# Mutating a nanobody against the lysozyme inhibitor LprI N-terminal domain-containing protein

The target is a lysozyme inhibitor LprI N-terminal domain-containing protein from Lysobacter; the sequence shown may be only one domain of it. The binding site lies on helices that present hydrophobic side chains alongside several acidic ones. All structures and outcomes here are computed predictions, with no experimental measurement behind them.

Target sequence: MKPELPFLGTALLCLGLAACSQAESRNATTAADNVVGILQCDDYLAKVNTCIHERVPADRRAALAAEAHQMFATWKEAAADPEHRATLPQACGITLEVAKEDLARYGCTF

Starting nanobody (VHH, 122 residues): QVQLQESGGGLVQAGGSLRLSCAASGNISSIYTTGWYRQAPGKERELVAGINNRGRTGYADSVKGRFTISRDNAKNTVYLQMNSLKPEDTAVYYCAVSKTPAFDFGTSNSYWGQGTQVTVSS

The predicted pose of the binder on its target:
């Protein structure tokens, strides 16, 4: 007595609505995958990446790069939402202002 | 799993001052950044001030020199001191916190307060 899930298209078709929903793409891209697409955010990321590669000692680079990647991921997600995209220029500008003080110890200038 | 309680809003005459408070409770050890947003009727929400877990601060140009964000670690409370208030500062003010170092609070890593009304009369 094993009638459930016997390769039954009906159950897959019900969950196939999830596949039809996935045809819409769960993360429609609004910008290239390697940038946020917001000037102030991409400016921050470029400046911080330069600081990491030119000034930060090799043993500290991985941690700071991971932090910068987390910021990129956060802003990329926000940029895909029209409601939050409008707030990003100011949010990224404030982030850069904060970063200037934190990274000054390495001699980075912004 | 983080709760935020704002207070300190109200009615004030132009040129006056208010101090907003944002008290955090719950799983607060993972908080990296705190921000104050404001939203006036019919306008988009804007970030006006932020503070990170090292105490570094940043401000929107429209409030620079008038607003000061600060933190009391003993009380797990972030403040927004608002001086020289103008009618255009009238808005609902929200605090938000994030588990990320980014000053964007619109993801699953962020938590929002309920908001507090600030009204500046001329």
């Amino acid at each position: 007595m094993k009638p459930e899930l016997p390769f039954l298209g009906t159950a897959l078709l019900c969950l196939g609505l999830a596949a039809c929903s996935q045809a819409e793409s769960r993360n429609a891209t609004t910008a290239a995958d390697n940038v946020v697409g917001i000037l102030q955010c991409d400016d921050y990321l470029a400046k911080v990446n330069t600081c990491i590669h030119e000034r930060v000692p090799a043993d500290r680079r991985a941690a700071l790069a991971a932090e910068a990647h987390q910021m990129f991921a956060t802003w990329k997600e926000a940029a895909a939402d029209p409601e939050h995209r409008a707030t990003l220029p100011q949010a990224c500008g404030i982030t850069l202002e904060v970063a200037k003080e934190d990274l000054a110890r390495y001699g980075c200038t912004f | 799993q983080v709760q935020l309680q704002e207070s300190g809003g109200g009615l004030v005459q132009a040129g006056g001052s208010l101090r907003l408070s944002c008290a955090a409770s719950g799983n607060i050890s993972s908080i990296y950044t705190t921000g104050w947003y404001r939203q006036a009727p019919g306008k988009e929400r804007e970030l006006v001030a932020g503070i990170n877990n090292r105490g570094r601060t940043g401000y929107a140009d429209s409030v620079k020199g008038r607003f000061t964000i600060s933190r009391d670690n003993a009380k797990n409370t972030v403040y927004l001191q608002m001086n020289s208030l103008k009618p255009e500062d009238t808005a609902v003010y929200y605090c938000a916190v994030s588990k990320t170092p980014a000053f964007d609070f619109g993801t699953s890593n962020s938590y929002w307060g309920q908001g507090t009304q600030v009204t500046v009369s001329s």

Numbering runs sequentially along each chain, without an antibody scheme. Initially, the binder's CDR2 loop faces target E97, V98, E101 and D102, while CDR3 covers a surface including target M71, W75, I94 and T95. Each variant is made from, and compared with, the best design so far, called the template.

## 1. R56K

R56K, in CDR2, is expected to enhance affinity and becomes the template. Arginine rests against target V98 and E101 and forms a salt bridge with D102. Lysine lies against E101 and D102 without that bridge. Binder R54 gains packing on target D102, while CDR3 loses packing on target I94 and L88. A smaller cation may fit this acidic patch better, although the contacts alone do not explain the gain.

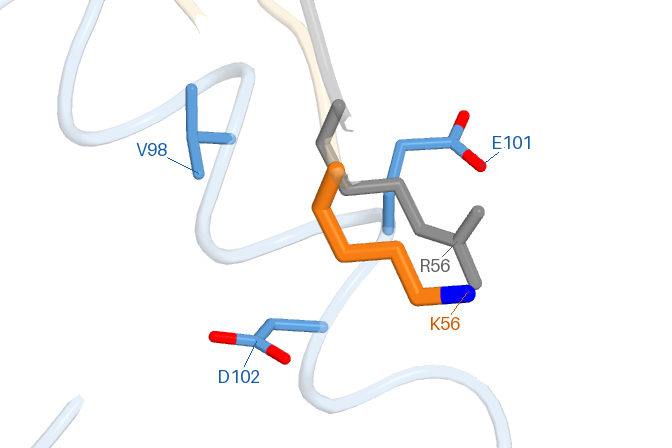
R56K beside target V98, E101 and D102, with the old side chain in gray, the new one in orange and target residues in blue. These views use one predicted model apiece and draw its polar contacts as dashes; the text counts only contacts that most of the models share.

## 2. A102G

The CDR3 mutation A102G is also expected to enhance affinity, and it is carried forward. Alanine contacts target M71, T74 and W75, whereas glycine makes backbone hydrogen bonds to W75 and T95. Next door, binder F103 regains its contact with target I94. Removing the methyl group probably lets the loop settle where its backbone can bond.

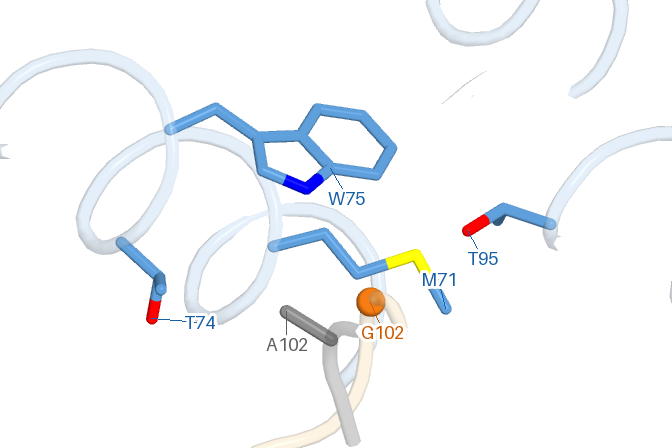
A102G with target M71, T74, W75 and T95.

## 3. F103I

F103I, in CDR3, is expected to reduce affinity sharply, so the template stands. Phenylalanine lies across target I94, T95 and V98, but isoleucine only grazes A91 and T95. In CDR2, binder R54 loses its salt bridge to target E67, and binder T57 its backbone hydrogen bond to target E101. A short, branched side chain apparently cannot cover the surface that the ring does.

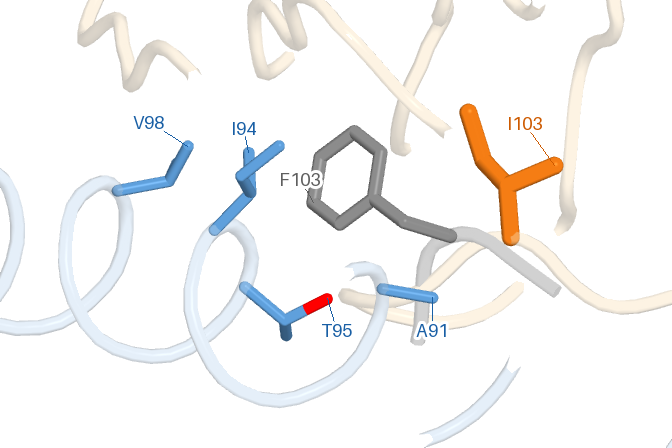
F103I with target A91, I94, T95 and V98.

## 4. N53V

Expected affinity is essentially unchanged by the CDR2 mutation N53V, which is not kept. Neither side chain makes a lasting contact with the target. Binder Y32, in CDR1, picks up a hydrogen bond and packing with target E67, to no evident benefit.

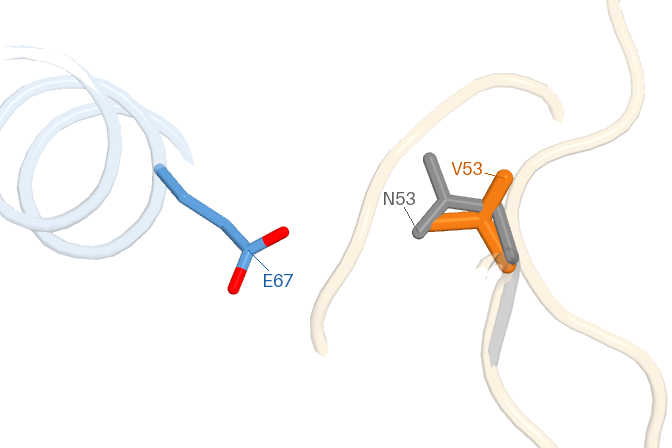
N53V with target E67.

## 5. Y59L

Y59L, in CDR2, is expected to enhance affinity and joins the template. Both tyrosine and leucine only brush target I94 and E97. The differences appear elsewhere: binder Y32 gains a hydrogen bond to target E67, and binder framework residue K64 now packs against target E97. The benefit may be indirect, with the smaller side chain giving its neighbors room.

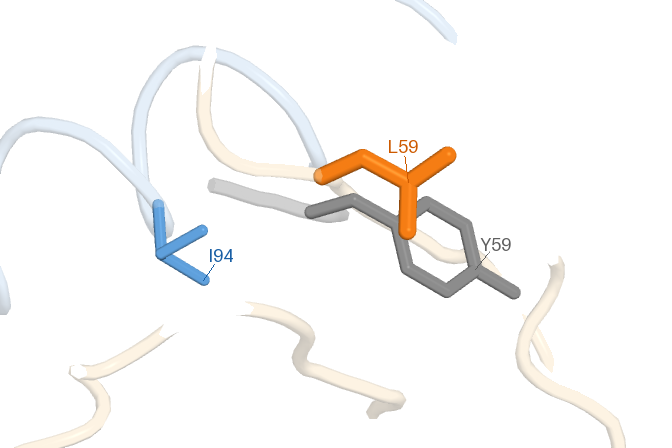
Y59L with target I94.

## 6. K56V

A large reduction in affinity is expected from K56V, and lysine stays. Valine still touches target E101 and D102 and adds V98, but it places an uncharged, hydrophobic group beside two carboxylates. Binder T57 also loses its backbone hydrogen bond to target E101, and binder K64 its packing on target E97. Charge seems to matter more here than mere contact.

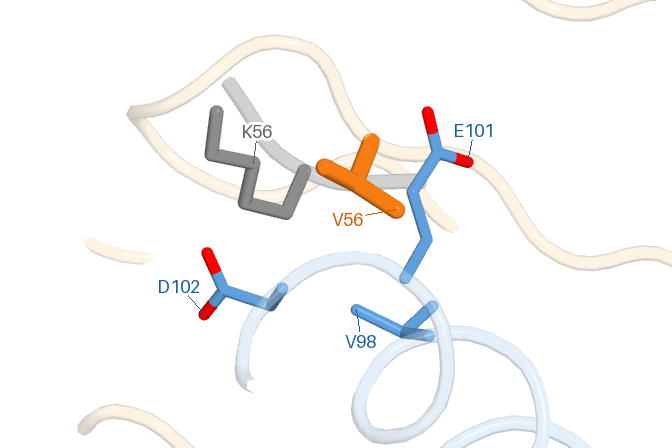
K56V with target V98, E101 and D102.

## 7. F103I

Repeated on the template that now carries L59, F103I is again expected to reduce affinity greatly and is discarded. Isoleucine makes a backbone hydrogen bond to target T95, but the ring's packing on I94, T95 and V98 is gone. Binder T57 again loses its backbone bond to target E101. The bond to T95 appears to be poor compensation.

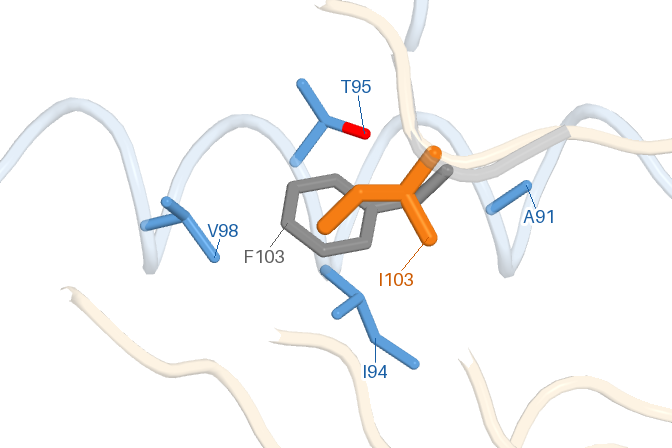
F103I with target A91, I94, T95 and V98.

## 8. K56I

K56I is expected to reduce affinity steeply and is not adopted. Isoleucine sits against target V98 and E101, giving up lysine's contact with D102. Binder T57 and K64 suffer the same losses as with valine. Both hydrophobic, beta-branched replacements fare poorly, which supports the inference that this position needs a flexible, positive side chain.

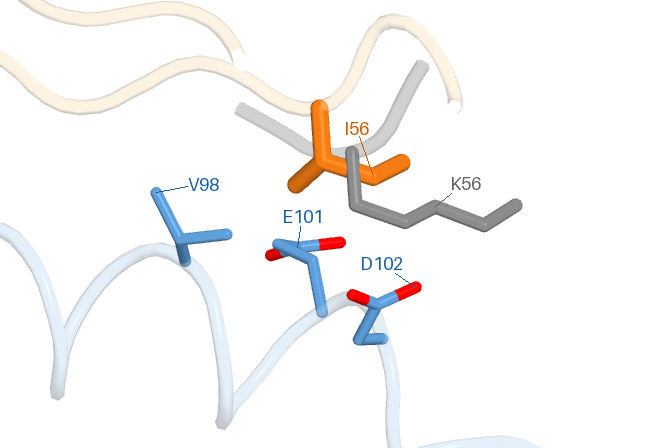
K56I with target V98, E101 and D102.

## 9. L59W

With L59W, affinity is expected to fall, so leucine remains. Despite its size, tryptophan only skims target I94 and E97, as leucine does, and binder K64 stops packing against target E97. Tyrosine and tryptophan both trail leucine and both lack that contact, suggesting that a large ring here unsettles the nearby framework.

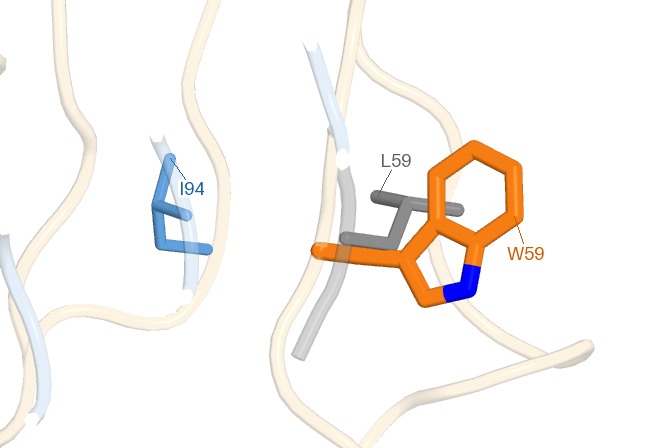
L59W with target I94.

## 10. N52Y

The CDR2 mutation N52Y is expected to reduce affinity severely and is dropped. Asparagine touches target V98 and hydrogen-bonds to D102; tyrosine keeps only the V98 contact. Binder K56 loses its packing on target E101, and binder T57 its backbone bond to that residue. Binder G106 gains a backbone hydrogen bond to target H84, but the bulky ring probably disturbs CDR2 too much for this to help.

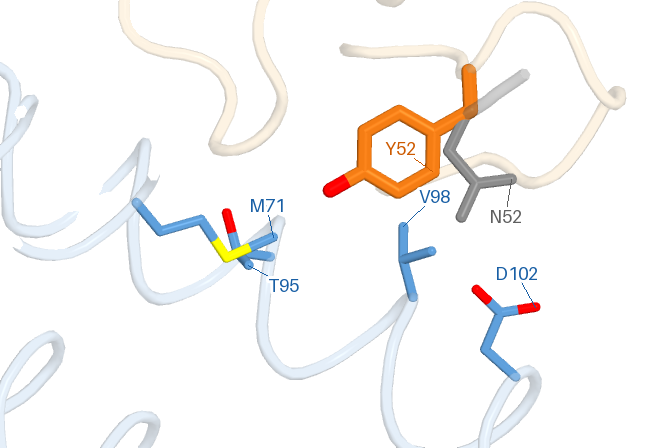
N52Y with target M71, T95, V98 and D102.

## 11. K56R

Restoring arginine through K56R is expected to reduce affinity, so the template keeps lysine. Arginine retains the contacts with target E101 and D102 and adds a salt bridge to D102, but it also approaches target R105. Repulsion between these positive groups may outweigh the bridge. The penalty is milder than for valine or isoleucine, consistent with a preference for positive charge.

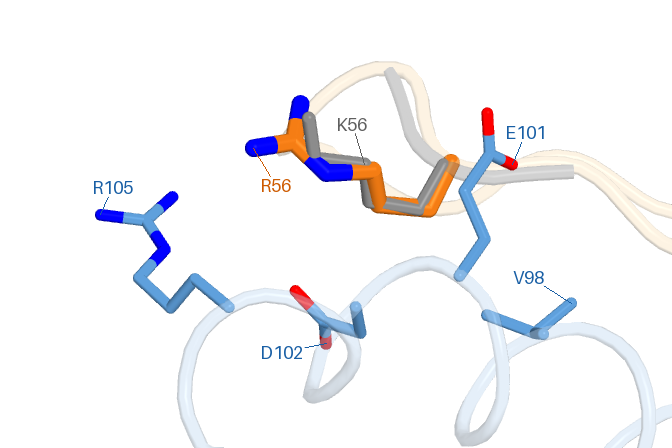
K56R with target V98, E101, D102 and R105.

## 12. F103S

F103S is expected to reduce affinity by a wide margin and is set aside. Packing on target I94, T95 and V98 disappears, and the nanobody adopts a different pose in which serine merely grazes target T74. Together with the isoleucine variants, this suggests that the phenyl ring anchors CDR3.

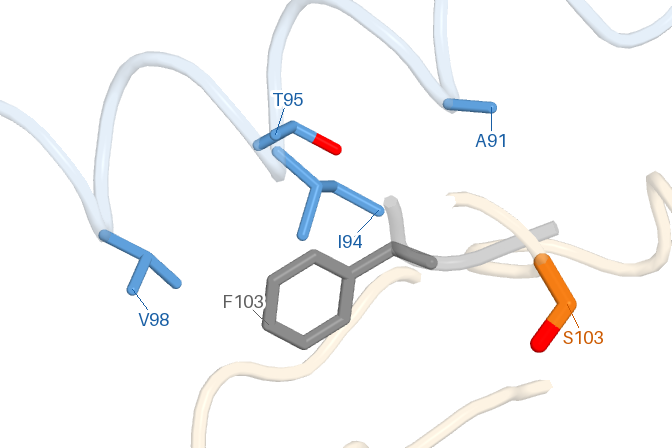
F103S with target A91, I94, T95 and V98.

## 13. G55A

Little change in affinity is expected from G55A, in CDR2, and glycine is retained. Both residues make only glancing contact with target E101. The added methyl group seems to be tolerated without finding anything useful to do.

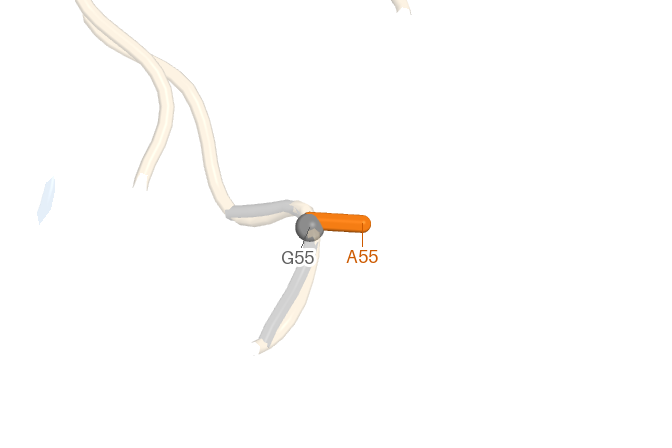
G55A, with no target residue near enough to be drawn.

## 14. G58E

G58E, also in CDR2, is expected to reduce affinity drastically and is not carried forward. Glycine lightly touches target I94, E97 and V98. With glutamate, the complex cannot be modelled reliably, so its contacts are unknown. Crowding against the helix and repulsion from target E97 are both plausible causes.

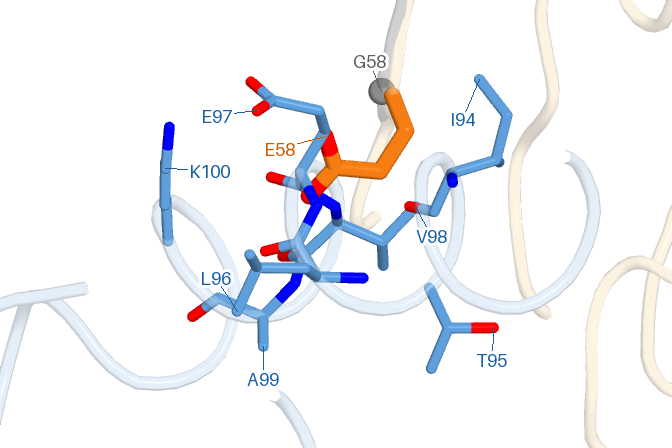
G58E laid onto the template's pose, with target residues I94 through K100.

## 15. D104Y

The CDR3 mutation D104Y leaves expected affinity about level, and aspartate stays. Aspartate contacts target T74 and H84 and hydrogen-bonds to H84. Tyrosine preserves these interactions and reaches target A78 and L88 as well. The contacts do not explain why the broader packing brings no gain.

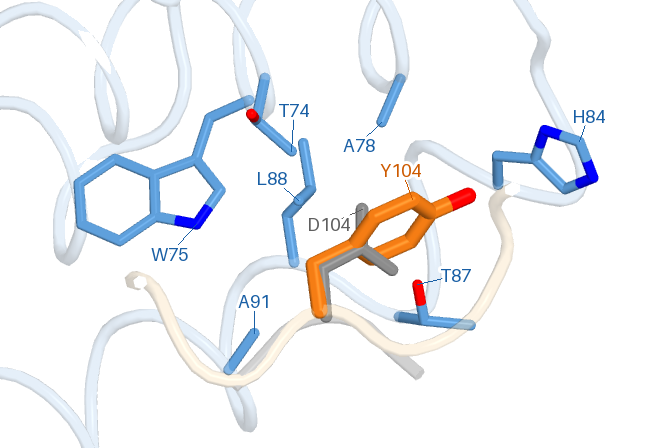
D104Y with target residues including T74, A78, H84 and L88.

## 16. G106E

G106E, in CDR3, is expected to neither enhance nor reduce affinity appreciably, so the template is unchanged. Glycine scarcely reaches target H84, whereas glutamate rests against it. This position seems to have room for a side chain but little to offer one of this kind.

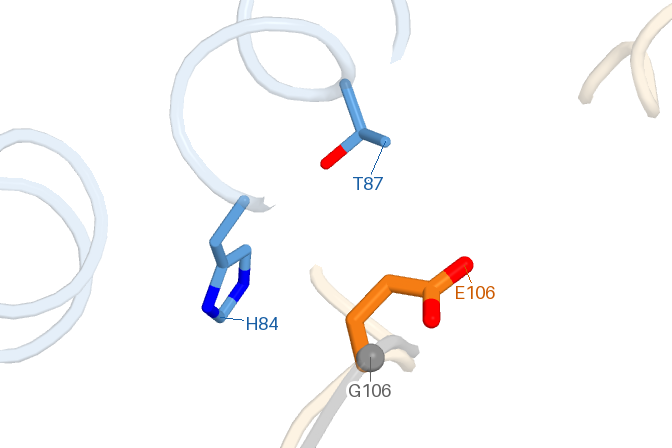
G106E with target H84 and T87.

## The resulting design

The best design carries R56K, Y59L and A102G. Together they are expected to enhance affinity greatly over the starting nanobody, and the interface is predicted with confidence.

Final sequence: QVQLQESGGGLVQAGGSLRLSCAASGNISSIYTTGWYRQAPGKERELVAGINNRGKTGLADSVKGRFTISRDNAKNTVYLQMNSLKPEDTAVYYCAVSKTPGFDFGTSNSYWGQGTQVTVSS

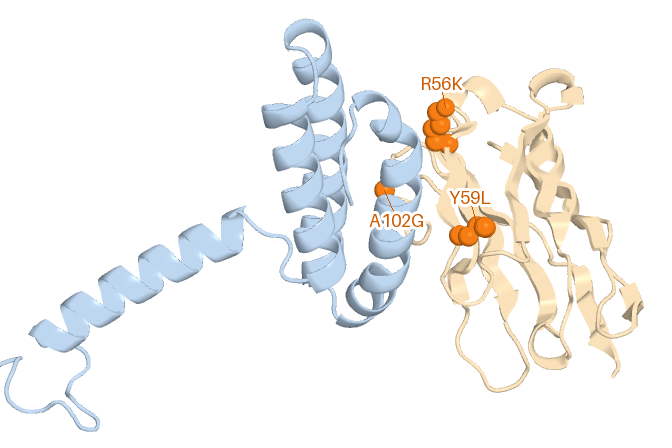
The whole final complex, with the target in pale blue, the binder in pale orange and side chains that differ from the start as orange spheres.

## What this target wants from a binder

In CDR3, the predictions favor phenylalanine at binder position 103, covering target I94, T95 and V98. Beside it they favor glycine at 102, whose backbone bonds to target W75 and T95.

In CDR2, they favor polar and positive groups facing the acidic patch of target E101 and D102: a compact hydrogen-bonding asparagine at binder position 52, and lysine ahead of arginine at 56. Position 59 does better with leucine than with a large aromatic ring.

Other binder residues support the modelled interface, although no variant tests them. R54 forms salt bridges with target E67 and D102, and K64 with target E97. Binder Y32, L47 and T57 hydrogen-bond to target E67, Q90 and E101, respectively, and binder P101 lies against target E67, Q70 and M71.

The predictions argue most strongly against isoleucine or serine at binder position 103, branched hydrophobic residues at 56, tyrosine at 52 and glutamate at 58. Positions 53, 55, 104 and 106 tolerate the mutations tried, but extra contact alone does not ensure higher predicted affinity.